# Mutations in a minibinder against a PadR family domain

The target is the transcription regulator PadR N-terminal domain-containing protein from the Terrabacteria group.

Target sequence: MIDVESVKKLMPLTETSFYVLISLLEPLHGYGIMQKVEHLSKGRILFGPGTLYGAMNNLQSLGLIHLYTEAGDQDRRKVYLITEKGNTLLRLEMARLEEMLKNARALIQKAERGEGNEC

Starting binder sequence: SEELRKLQDFYDNHRREYEGLLRKAERAEADAAAHGASAAERYQISQMRDLLEAYEMFMGHLQRRIRALQ

Predicted starting complex, target first:
């Protein structure tokens, strides 16, 4: 069982960590993670290998991702996958971001109505 | 073009990082060969080799994009 309170202490995620975690909802090697993040961000985010592996090492040390072993030895490169702890953290972070967006939209709309909005 | 120049600079920066890491890995491997290596040291060497491979693939990707713009 995942201790939710211990996981909450790891919030908030950096943008890099967030994208690495969502990329690893499927098993990928390091280069595959770089490709997926570039694709998901439509080119806005392009990590170099150093940045990526720094983030991966940190996430691994926290138990949020792990080395994954497939049946059969088809690819010798290290493959990673999100853990249950990582998935729990990701879901909590998504809820936090959703709450932040909801509040921001409501208050921006209120300010725009109250100020006679110029732009 | 500005896009081509940015990609060439990006490639060059990563090539320099790669070369530095390669020298570091080679020194660590030579030291391990001469004196033996702990499990921790072997793991670190393995991590450097994984990262070197990622650099090689990334630089290849950048080279392909550069060629496509030429």
């Amino acid at each position: 069982m995942i201790d939710v309170e211990s996981v909450k202490k790891l919030m908030p995620l950096t943008e890099t960590s967030f994208y690495v975690l969502i990329s690893l909802l499927e098993p990928l090697h390091g280069y595959g993670i770089m490709q997926k993040v570039e694709h998901l961000s439509k080119g806005r985010i392009l990590f170099g290998p150093g940045t990526l592996y720094g983030a991966m090492n940190n996430l691994q040390s926290l138990g949020l991702i792990h080395l994954y072993t497939e049946a059969g030895d088809q690819d010798r490169r290290k493959v990673y996958l999100i853990t249950e702890k990582g998935n729990t953290l990701l879901r909590l972070e998504m809820a936090r971001l959703e709450e932040m967006l909801k509040n921001a939209r409501a208050l921006i709309q209120k300010a725009e109505r109250g100020e006679g909005n110029e732009c | 073009s500005e896009e081509l120049r940015k990609l060439q600079d990006f490639y060059d920066n990563h090539r320099r990082e790669y070369e530095g890491l390669l020298r570091k890995a080679e020194r660590a491997e030579a030291d391990a060969a001469a004196h033996g290596a702990s499990a921790a040291e072997r793991y670190q060497i393995s991590q450097m080799r994984d990262l070197l491979e990622a650099y090689e693939m990334f630089m290849g990707h950048l080279q392909r994009r550069i060629r496509a713009l030429q």

All structures and changes in binding described here are computed, not measured.

## F58Y

F58, on the binder's second helix, rests against target M34, L46, G48 and P49. The predicted outcome for F58Y, compared with the starting baseline, is a loss. No reliable pose emerges, but the added hydroxyl may be hard to accommodate in this largely nonpolar patch.

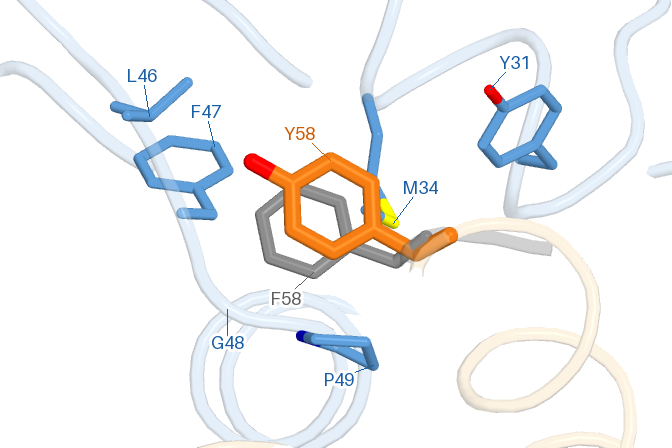
F58Y near target M34, L46, G48 and P49, with the old side chain gray, the new one orange and target residues blue. Here and below, any dashes link polar atoms that lie close in one sampled model; the text follows the consensus of the predictions, so the two can differ.

## D50N

Binder D50 forms a salt bridge with target K78. Given D50N, predicted binding drops. The variant's placement is uncertain; since asparagine has nearly the same shape, the missing charge is the likely cost.

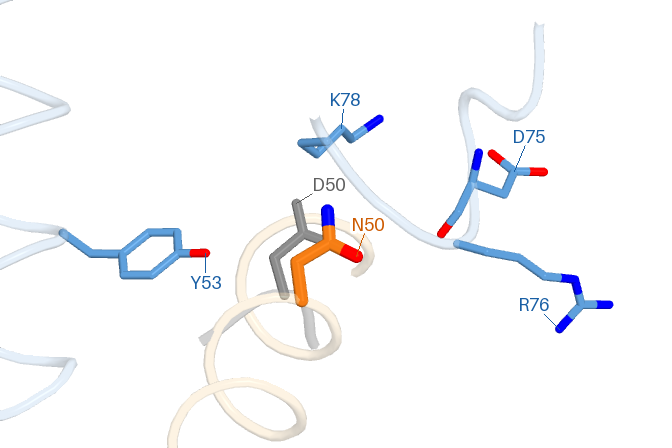
D50N beside target Y53, D75, R76 and K78.

## F58T

F58T puts a small, polar side chain where the binder's ring meets target M34, L46, G48 and P49. Modelled affinity is lower than the baseline's. The new contacts cannot be assigned, though threonine is probably too short to cover the patch.

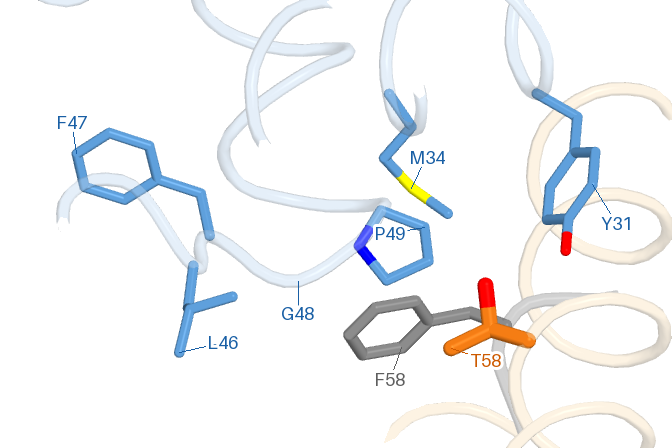
F58T beside target M34, L46, G48 and P49.

## F58Y and H61K

This variant pairs F58Y with a mutation of binder H61, which only grazes target Y31 and E38. Should both be made, recognition is expected to continue about unaltered, so the baseline stays. Y58 lies against target Y31, M34, G48 and P49, while K61 forms a salt bridge with target E38. That charge pair plausibly offsets the cost of the tyrosine alone.

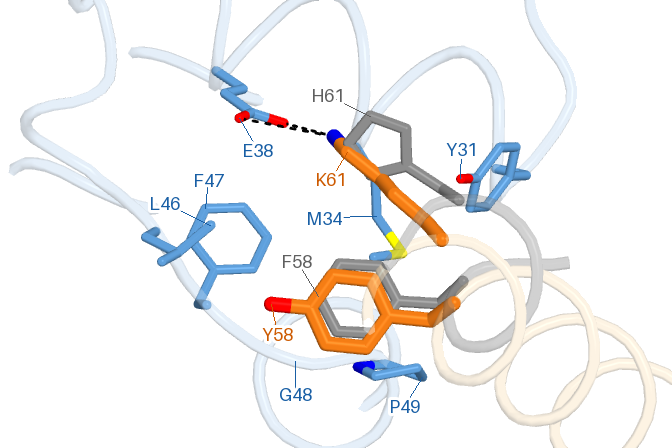
F58Y and H61K near target Y31, M34, E38 and P49.

## L51N and H61R

Binder L51 leans on target P49 and Y53, while H61 sits at the fringe of target Y31 and E38. For L51N with H61R, the computed outcome is a loss, with no dependable pose. A polar amide may be a poor replacement for leucine between two rings, but the mutations' effects cannot be separated.

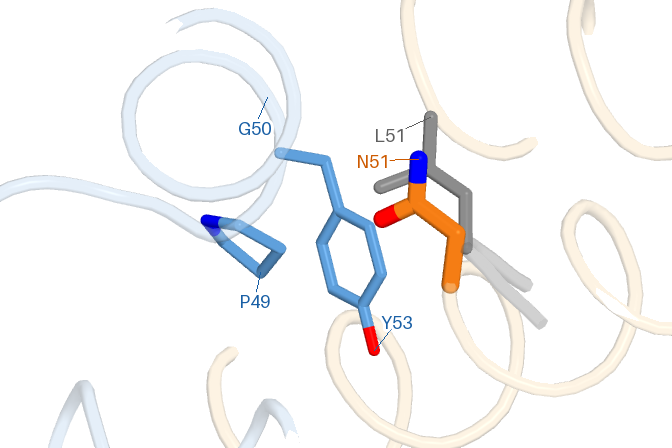
L51N beside target P49, G50 and Y53.

## L51F and M57R

Here binder L51, next to target P49 and Y53, becomes phenylalanine, and binder M57, which touches target Y31, becomes arginine. Predicted binding drops sharply, and the model cannot place the binder with confidence. Crowding by the ring or a charge in a nonpolar contact could be responsible.

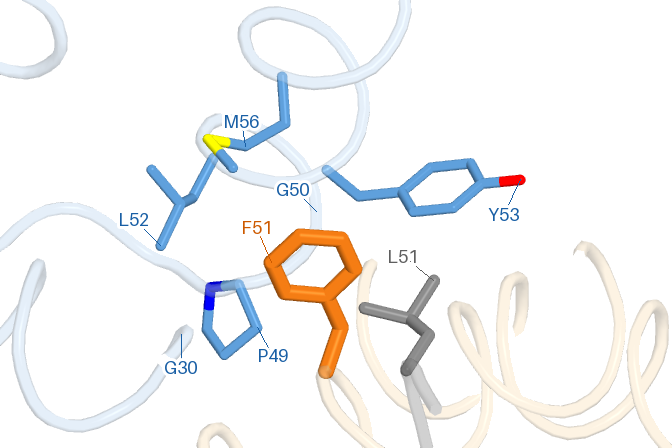
L51F among target P49, L52, Y53 and M56.

## Q47L and F58Y

Binder Q47 only brushes target N57, K78 and Y80, while F58 covers the patch around target M34 and P49. With Q47L and F58Y, predicted affinity is higher, and this variant becomes the baseline.

L47 nestles among target Y53, M56, N57 and Y80, and Y58 contacts target Y31 and M34 and hydrogen-bonds to E38. The binder shifts: its L51 and A54 leave target P49, its H14 hydrogen-bonds to the backbone of target L46 and G48, and its E17 reaches G48. Since F58Y alone fares worse, leucine probably supplies a hydrophobic anchor, in a pose where the tyrosine hydroxyl has a partner.

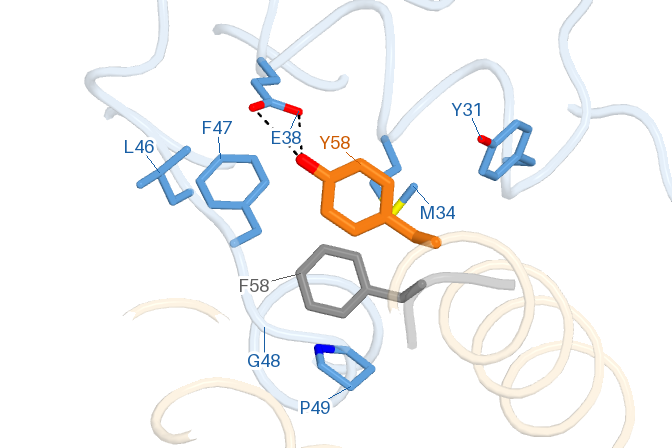
F58Y near target Y31, M34 and E38.

## L21S and S46Q

L21, on the binder's first helix, touches target P49 and Y53, whereas binder S46 now hardly reaches target K78. Should L21S and S46Q be made, recognition is predicted to deteriorate. Q46 meets K78, but S21 keeps only P49, and binder H14 and E17 lose hydrogen bonds to the target backbone at L46, G48 and T51. The smaller serine may unsettle the first helix, although neither mutation is tested alone.

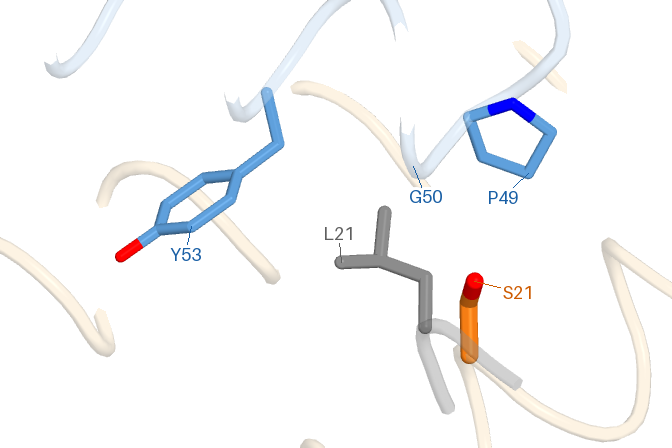
L21S beside target P49, G50 and Y53.

## L47Q and M59F

L47Q removes the binder's leucine from target Y53, M56, N57 and Y80, and M59F changes a residue with no lasting target contact. The predicted outcome is a large loss, and the pose is unresolved. That fits an anchoring role for L47, though M59F may contribute.

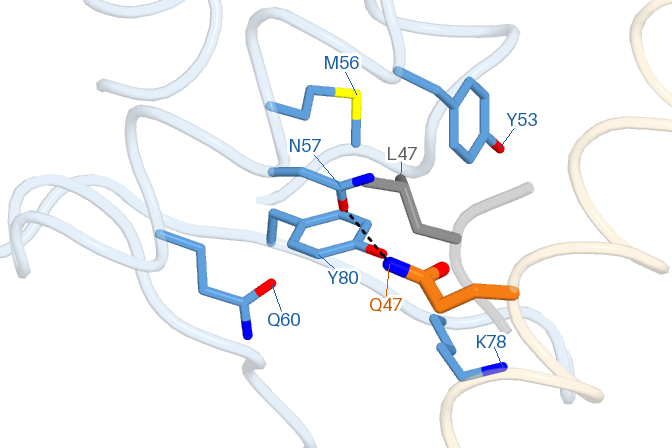
L47Q among target Y53, M56, N57 and Y80.

## L21K

L21K introduces a charge where the binder's leucine lies on target P49 and Y53. Modelled binding falls steeply. There is no trustworthy pose to inspect, but these rings probably offer lysine little compensation for shedding water.

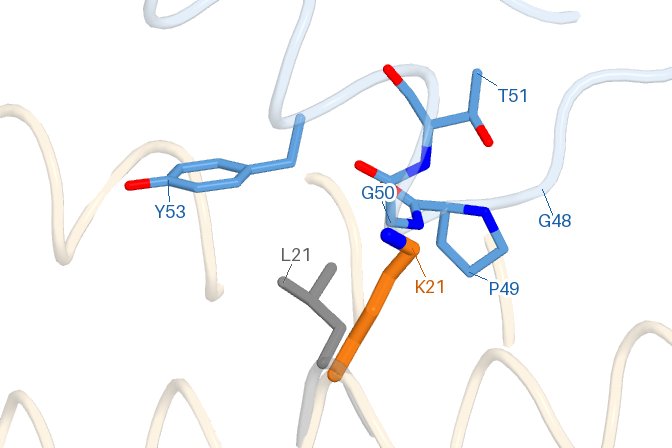
L21K, laid onto the baseline's pose, near target P49, G50 and Y53.

## M48V and L51M

Binder M48 touches target Y53, and binder L51 now fits against target L52, Y53 and M56. With M48V and L51M, computed affinity is far lower. V48 has no stable target contact, and M51 keeps only Y53. The binder moves, bringing its Y43 and D50 onto target K78, while its H14 and E17 lose contacts with target L46, G48 and P49. Even a regained D50 salt bridge apparently cannot replace what the pair gives up.

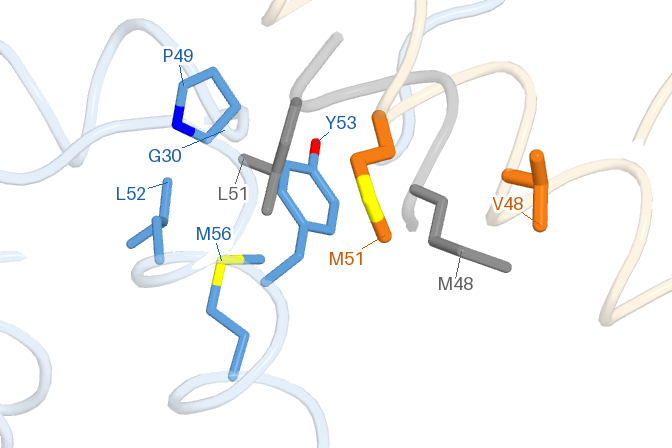
L51M and M48V near target L52, Y53 and M56.

## H61K

Binder H61 has no consistent target partner in this baseline. Should H61K be made, recognition is expected to improve, and the mutation is carried forward. K61 hydrogen-bonds to target Y31, presumably because the flexible lysine reaches farther than histidine.

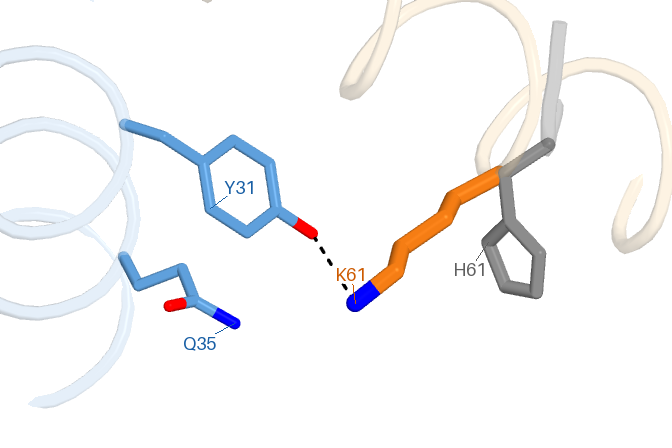
H61K beside target Y31 and Q35.

## E17Y

Binder E17 lies over target G48 and P49 and hydrogen-bonds to the backbone of G50 and T51. The predicted outcome for E17Y is a large loss, with no clear pose. A carboxylate suits the exposed backbone amides at the start of a helix, and tyrosine probably cannot cap this target helix in the same way.

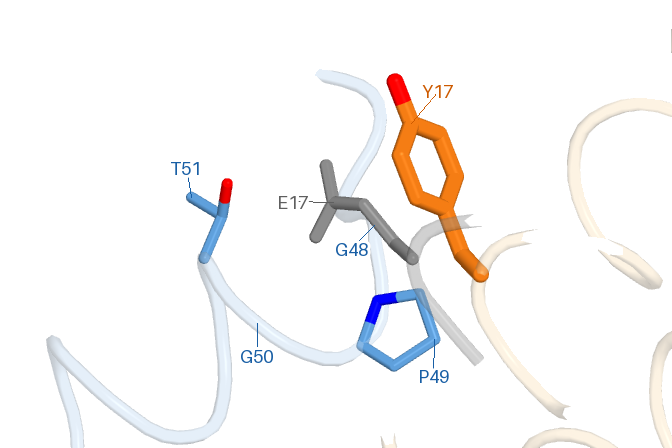
E17Y beside target G48, P49, G50 and T51.

## Y55G

Binder Y55 covers target M34, F47, G48 and P49 and hydrogen-bonds to the F47 backbone. Given Y55G, predicted binding rises sharply, making this variant the baseline.

G55 only skims M34 and P49, but binder H14, E17 and A54 gain contacts with target P49, G50 and M34, respectively. H14 gives up backbone hydrogen bonds to target L46 and F47, and binder Q44 loses its packing against target N57. These exchanges do not obviously explain so large a gain. Perhaps the bulky ring keeps the helices from seating closely.

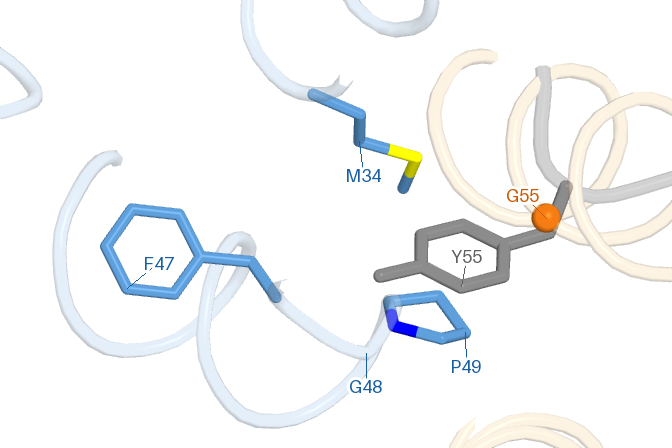
Y55G beside target M34, F47, G48 and P49.

## K24E

Binder K24 runs alongside target Y53. With K24E, modelled affinity is similar, and the baseline keeps lysine. E24 makes no persistent target contact, suggesting that this peripheral interaction contributes little.

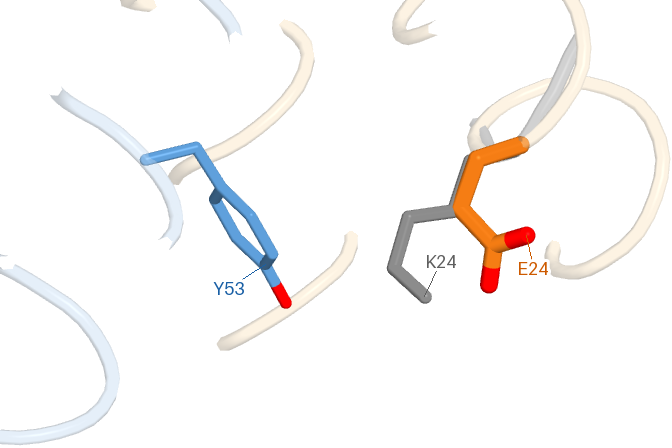
K24E beside target Y53.

## L47F

L47F enlarges the binder residue lodged among target Y53, M56, N57 and Y80. Should it be made, recognition is predicted to remain much the same, so leucine stays. Phenylalanine keeps those partners. Binder H14 gains a hydrogen bond to the target F47 backbone, binder Y43 gains one to target Q60, and binder Y18 meets target P49, without evident benefit. The site seems to accept either hydrophobic side chain.

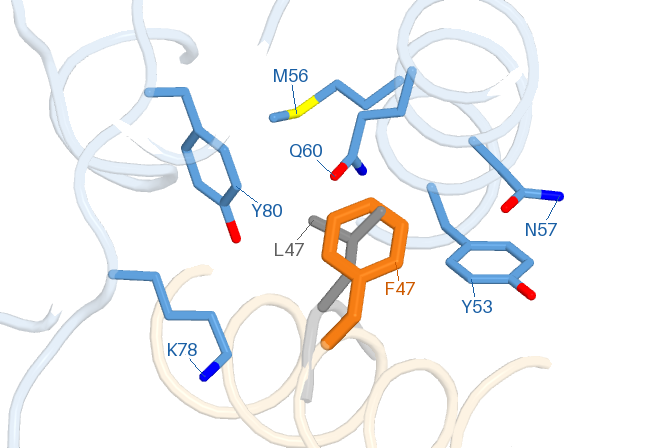
L47F among target Y53, M56, N57, Q60 and Y80.

## The design with Q47L, Y55G, F58Y and H61K

The best design overall carries these four mutations. It is predicted to bind far better than the start, with a confidently modelled interface.

Final binder sequence: SEELRKLQDFYDNHRREYEGLLRKAERAEADAAAHGASAAERYQISLMRDLLEAGEMYMGKLQRRIRALQ

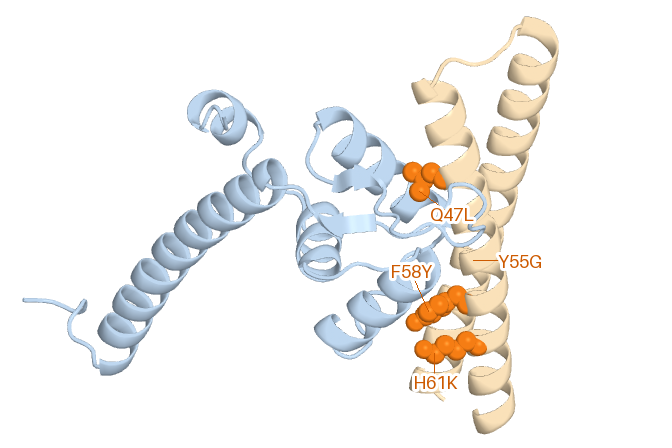
The final complex, with the target pale blue, the binder pale orange and the side chains that differ from the start as orange spheres.

## What this target wants from a binder

The predictions favor hydrophobic side chains around target Y53 and M56: leucine or phenylalanine at binder position 47, supported by L21, M48 and L51. They also favor binder E17 against the backbone of target G50 and T51, and glycine over tyrosine at binder position 55, facing target M34 and P49.

Around target Y31 and E38, the favored arrangement combines packing with polar partners. In the final model, binder M57 and Y58 lie against Y31, Y58 hydrogen-bonds to E38, and binder K61 and R65 both form salt bridges with E38. Y58 is part of a predicted gain only alongside L47.

The predictions argue against lysine at binder position 21, tyrosine at 17 and, in the starting design, threonine at 58 or asparagine at 50. Replacing binder L51 also looks risky, although every such variant carries a second mutation.